Single-residue edits to a minibinder against a phage tail tube protein

The starting design was a largely helical, 79-residue minibinder set against the strands and loops of a phage tail tube protein from Pseudomonadota. All structures and binding outcomes described here came from computational prediction, not from measurement.

Target sequence: MADNCCDSFGGIVSITVDGERLTPTEAEITLEVANTEIEHKANQDGSPCYMAKPKLYVADIKFRNGCGIAWSEKLRKCKIDVTIAEEDNARTHMFTGARFVGTPKLNLSTGEVDGVMIAGPNYRPLVG

Starting design: GPRKVLDFDALEAIIEEVDGDPDRIEAAFRRQGYSFEIFVDSMVRRNPEIARMSDAERRRRLYRFLRDLLLVFRDNRNQ

Structure prediction before any mutation:
Amino acid sequence: MADNCCDSFGGIVSITVDGERLTPTEAEITLEVANTEIEHKANQDGSPCYMAKPKLYVADIKFRNGCGIAWSEKLRKCKIDVTIAEEDNARTHMFTGARFVGTPKLNLSTGEVDGVMIAGPNYRPLVG
Amino acid sequence: GPRKVLDFDALEAIIEEVDGDPDRIEAAFRRQGYSFEIFVDSMVRRNPEIARMSDAERRRRLYRFLRDLLLVFRDNRNQ
């Protein structure tokens, strides 16, 4: 059983935060599915008790044109809904209750920003 | 040659030295071991809007971009 699912896609993507589209950019995105552990314990009366670690879904984003990204208070909010649409293959990735996180790095010679991640408890691929 | 990857700590030091005056951005880059010219050239190549700006407007626009980037990721460090 795979504990992590790492998927990469590139090219031109469309990013929507709480229904508002960001300025179009080229981005490279790696999707990683965090493993969920479920512990089964009995309550003192013998009934089942489930204890689960939150499942954490992560998209690691490399923005090819960092200066074209609108850095706004909306991107700094907790519990945002983020939709990433791949222009080439009509795949859509929906994160709900997520947040932008990470330790960013700016490559001055390319203008690319690495190390921006979307992290959250809910992920759903959508058919285009 | 000059450093090419601007990490969070260097970005913070640059923004602090610039202190809201975009004319100081080139010296702040140099103090941290970076070339502002390389950064400007890369952004002009990738952004037609920036390519059309005067040098003074480019400094203001790129300072704002760097400041905004710092603000976004400063909050992320505190998570």

The binder's N-terminal loop formed backbone hydrogen bonds with target Leu106 and Leu108, and binder Leu6, Phe29, Tyr34, Ile38 and Phe39 gathered around the latter. Helix 3 hydrogen-bonded to the target backbone from Leu108 to Thr110, while helix 5 lay across target Trp71, Pro104 and Val116. Each candidate carried one edit to the parent sequence, meaning the best binder design at that point.

With methionine in place of Leu69, predicted binding to the target rose. The leucine, on helix 5, had rested against target Trp71; methionine kept that contact and also reached target Pro104 and Val113. Its longer, flexible side chain probably filled this hydrophobic site more fully. The edit was carried forward.

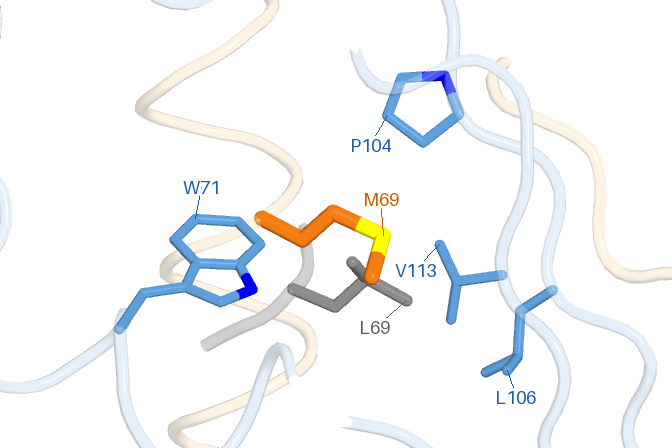
Methionine (orange) in place of Leu69 (gray), with target Trp71, Pro104, Leu106 and Val113 in blue. Dashes in these pictures mark polar contacts in a single prediction; only those that persist from model to model count as bonds in the text.

The candidate with glutamine in place of Met43 was expected to bind far more weakly than the parent sequence. This helix 3 methionine had only grazed target Gly66, yet the variant could not be placed reliably on the target. A polar amide may have been ill suited to the largely nonpolar surroundings.

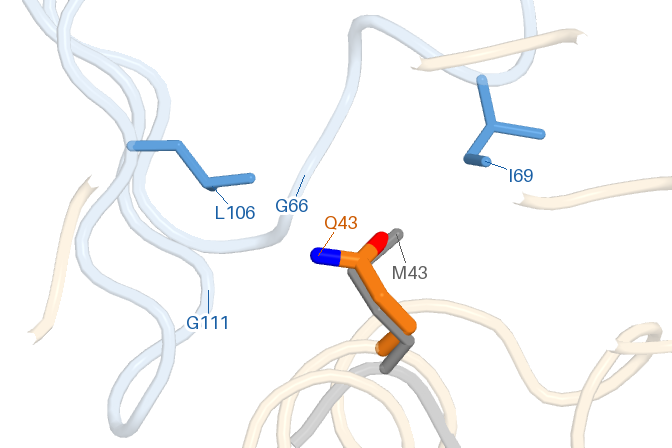
Glutamine in place of Met43, overlaid on the parent pose, with target Gly66, Ile69, Leu106 and Gly111.

With aspartate in place of Arg64, the binder's modelled hold was much weaker. The arginine had made no lasting target contact, so lost contacts did not explain why the bound arrangement became uncertain. Reversing the charge with a poor helix former may have unsettled helix 5.

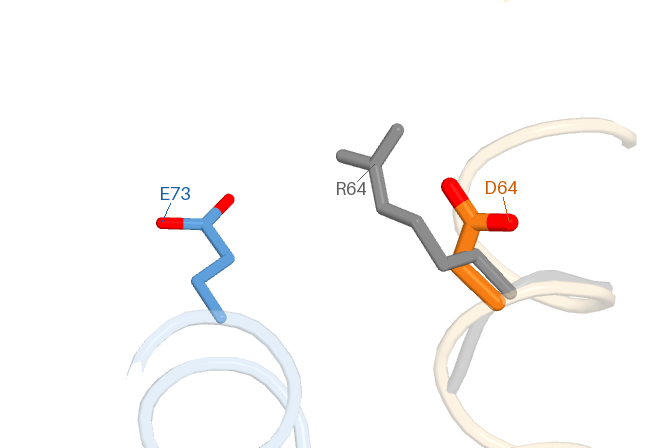
Aspartate in place of Arg64, overlaid on the parent pose, with target Glu73.

Glutamate in place of Asp7 left the parent sequence the better predicted binder by a wide margin. The aspartate, in the N-terminal loop, had brushed target Pro104 and Lys105, and the variant gave no dependable complex. Such light contacts offered little explanation, particularly as the charge was preserved.

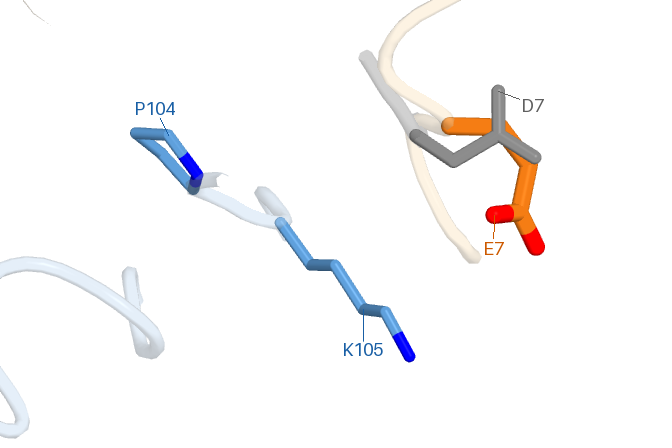
Glutamate in place of Asp7, overlaid on the parent pose, with target Pro104 and Lys105.

When the binder acquired aspartate in place of Phe8, the complex was computed to be far less stable. The helix 1 phenylalanine had lain against target Pro104, whereas the variant had no well-defined position on the target. A small carboxylate was presumably a poor cover for the nonpolar proline ring.

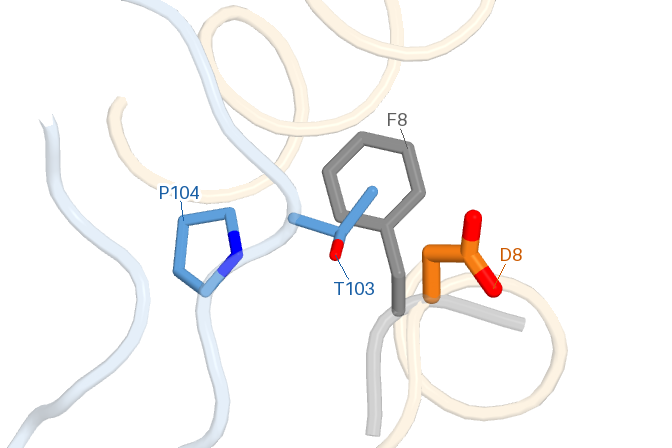
Aspartate in place of Phe8, overlaid on the parent pose, with target Thr103 and Pro104.

Asparagine was tried in place of Arg3, and predicted binding dropped sharply. This loop arginine had made only glancing contact with target Leu108, which did not account for the loss of a reliable bound structure.

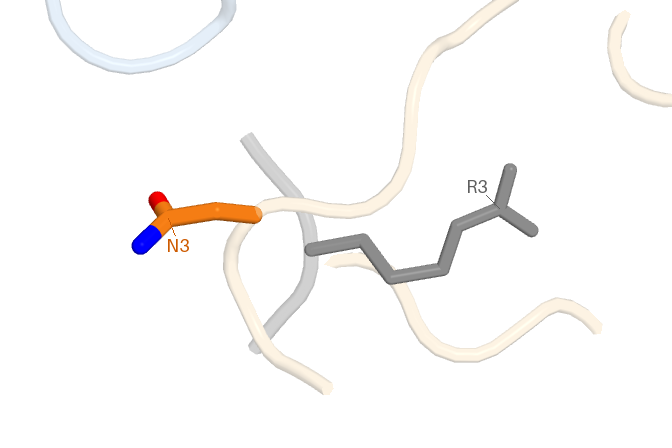
Asparagine in place of Arg3, overlaid on the parent pose, with no target residue near enough to draw.

Phenylalanine in place of Leu66 was expected to weaken binding greatly. The helix 5 leucine had just reached target Leu106, and with phenylalanine the binder's placement became doubtful. The leucine may have served mainly the binder's own packing, in a space unsuited to an aromatic ring.

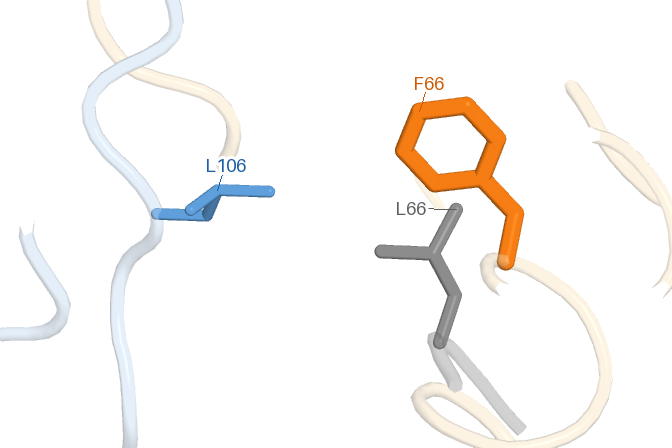
Phenylalanine in place of Leu66, with target Leu106.

With leucine in place of Phe39, the modelled hold on the target was much stronger. The helix 3 phenylalanine had touched target Leu106 and Leu108, and leucine retained only Leu108. Elsewhere, binder Asn47 gained a hydrogen bond to target Asn65 and binder Phe65 met target Gly66, restoring two contacts seen in the starting design. The smaller side chain may have let the neighbouring parts of the binder settle more closely. This edit joined Met69 in the parent sequence.

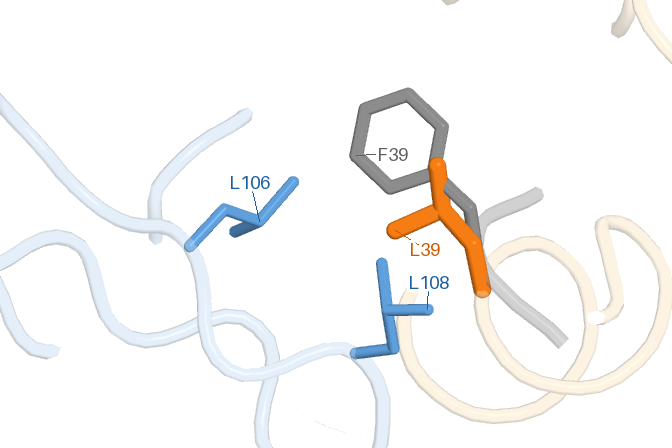
Leucine in place of Phe39, with target Leu106 and Leu108.

Against a candidate with aspartate in place of Glu26, the new parent sequence remained by far the better predicted binder. Neither residue made steady target contact from this helix 2 site. However, binder Asn47 lost its bond to target Asn65, and binder Phe65 moved from target Gly66 and Trp71 to Ile69. Aspartate's lower helix propensity may have altered the fit from a distance.

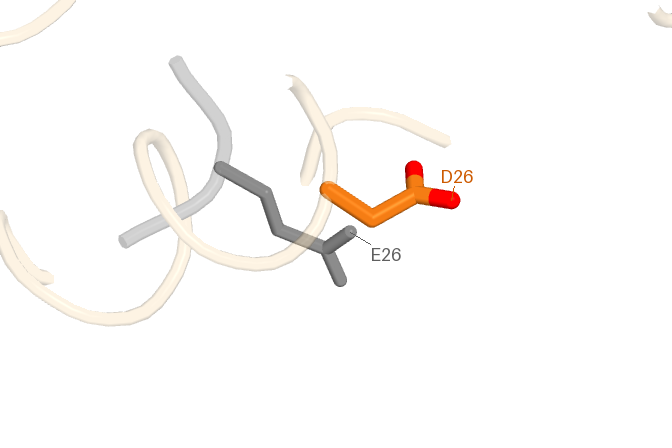
Aspartate in place of Glu26, with no target residue near enough to draw.

Given leucine in place of Ile38, the complex was computed to be about as stable as before. This helix 3 position kept its contact with target Leu108 and gave up Ser109, apparently at little cost. The edit was not retained.

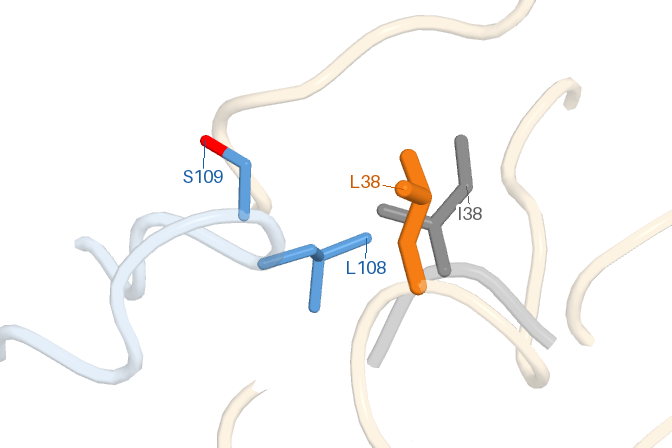
Leucine in place of Ile38, with target Leu108 and Ser109.

With arginine in place of Ser42, predicted binding fell steeply. From helix 3, the serine had hydrogen-bonded to the backbone of target Leu108 and sat against Ser109. No trustworthy complex emerged with arginine, which was probably too large for so close an approach to the loop.

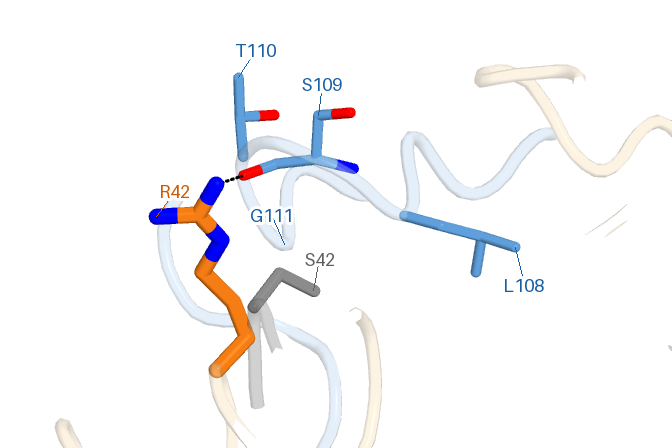
Arginine in place of Ser42, with target Leu108, Ser109, Thr110 and Gly111.

The candidate with isoleucine in place of Ser42 was expected to bind much more weakly. It too lacked a dependable placement, and its branched side chain had no hydroxyl to offer the backbone of target Leu108. Together, the two replacements suggested a need for small size, the serine hydrogen bond, or both.

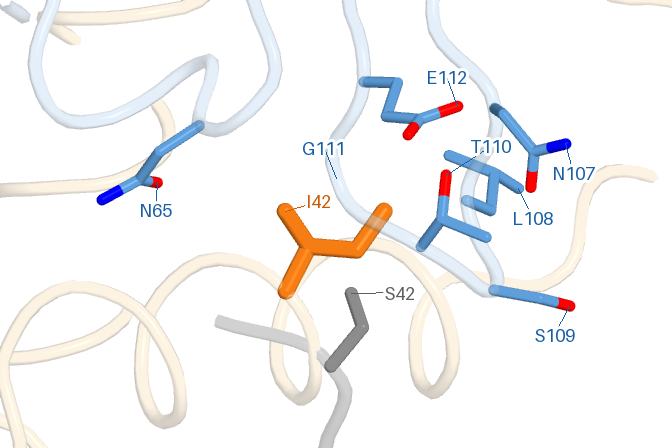
Isoleucine in place of Ser42, overlaid on the parent pose, with target Asn65 and Asn107 through Glu112.

With leucine in place of Phe8, the modelled hold was essentially unchanged. Both residues lay against target Thr103 and Pro104, suggesting that a nonpolar side chain sufficed without a ring. On helix 5, Asn76 gained contacts with target Val101 and Gly102, while Leu71 and Val72 left target Arg76 and Phe73 left target Gly102. The parent sequence kept phenylalanine.

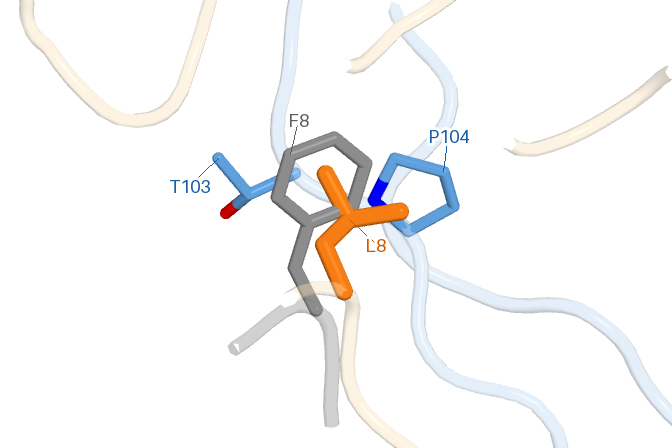
Leucine in place of Phe8, with target Thr103 and Pro104.

Glutamine in place of Leu66 produced a far poorer predicted binder than the parent sequence. Leucine's marginal contact with target Leu106 hardly explained why the complex became ill defined. Since phenylalanine had also fared badly, the site probably depended on both the shape and the hydrophobicity of leucine.

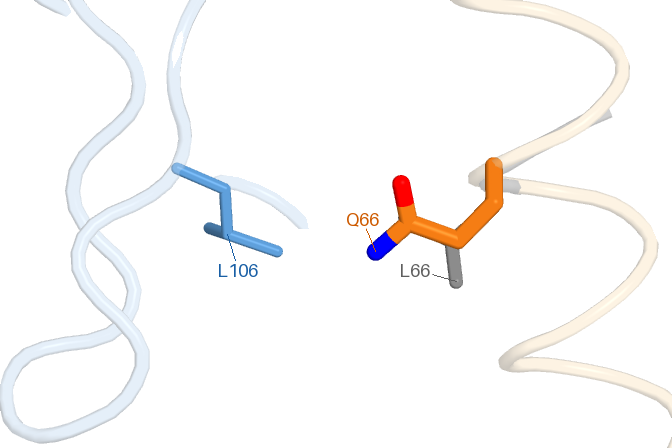
Glutamine in place of Leu66, overlaid on the parent pose, with target Leu106.

When the binder took tyrosine in place of Arg46, the computed stability of the complex stayed about level. The helix 3 arginine had hydrogen-bonded to the backbone of target Thr110. Tyrosine instead leaned on target Asn65, which lost its bond to binder Asn47. The new packing may have offset both losses, and the edit was not adopted.

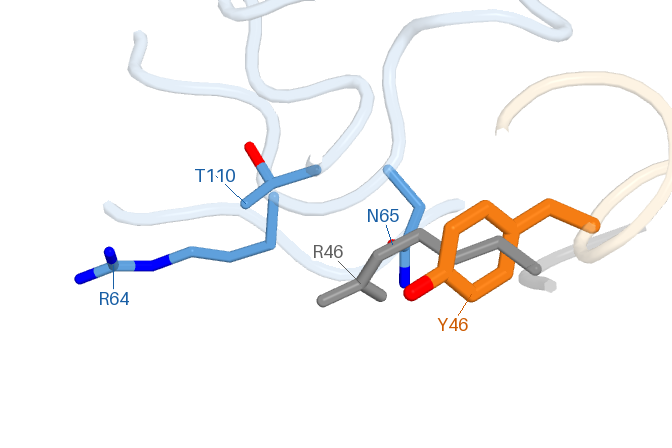
Tyrosine in place of Arg46, with target Arg64, Asn65 and Thr110.

Valine was tried in place of Ile38, and predicted binding held steady. Though one carbon smaller, valine preserved the contacts with target Leu108 and Ser109. The site appeared to accept several aliphatic shapes, and isoleucine stayed.

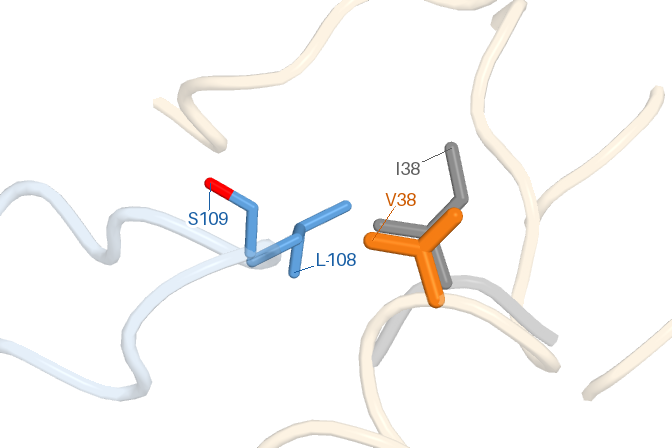
Valine in place of Ile38, with target Leu108 and Ser109.

Glutamate in place of Met69 was expected to loosen binding greatly. Methionine had nestled among target Trp71, Pro104 and Val113, and the variant found no convincing bound position. Glutamate had similar reach, but burying its charge among those nonpolar groups was probably costly.

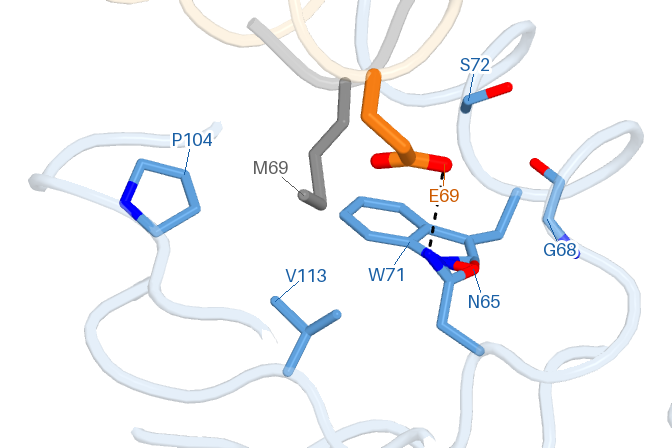
Glutamate in place of Met69, with target residues including Trp71, Pro104 and Val113.

With tyrosine in place of Phe8, the modelled hold was much the same. Tyrosine kept target Pro104 but not Thr103, which binder Arg77 now touched. Binder Asn76 gained a hydrogen bond to the backbone of target Arg76, while losing one to target Arg99 and its packing against target Phe100. These exchanges seemed to balance, and the edit was not kept.

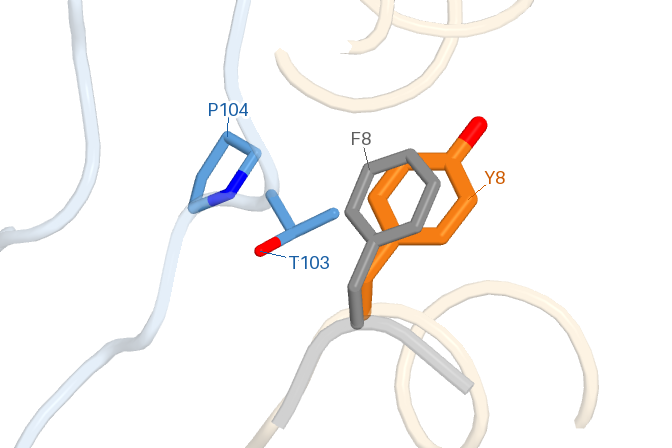
Tyrosine in place of Phe8, with target Thr103 and Pro104.

The best design overall carried methionine in place of Leu69 and leucine in place of Phe39. It was predicted to bind far better than the starting design, with a confidently modelled interface.

Final design: GPRKVLDFDALEAIIEEVDGDPDRIEAAFRRQGYSFEILVDSMVRRNPEIARMSDAERRRRLYRFLRDMLLVFRDNRNQ

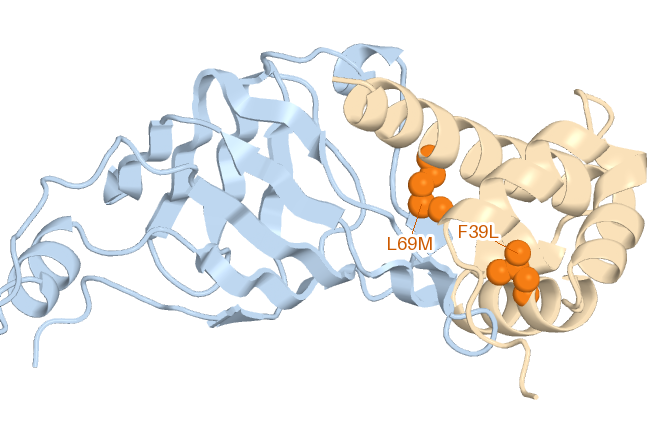
The whole final complex, with the target in pale blue, the binder in pale orange, and binder Leu39 and Met69 as orange spheres.

Taken together, the predictions favored a binder that covered two hydrophobic regions of the target. Around target Trp71 and Pro104, binder Phe65, Met69, Val72 and Phe73 supplied much of the packing, with flexible, uncharged methionine preferred at position 69. Nearby, binder position 8 accepted phenylalanine, leucine or tyrosine. Around target Leu108, the favored arrangement combined backbone pairing by binder Lys4 and Leu6 with a nonpolar cluster, in which leucine surpassed phenylalanine at position 39 and isoleucine, leucine or valine served at 38. Against the adjoining target loop, small, hydrogen-bonding serine was preferred at binder position 42, whereas position 46 accepted arginine or tyrosine.

The predictions disfavored acidic side chains at binder positions 8 and 69, bulk at 42, glutamine at 43, and either phenylalanine or glutamine at 66. They also favored keeping binder Arg3, Asp7, Glu26 and Arg64, where the replacements tried, even conservative ones, carried large predicted penalties despite little or no direct contact with the target.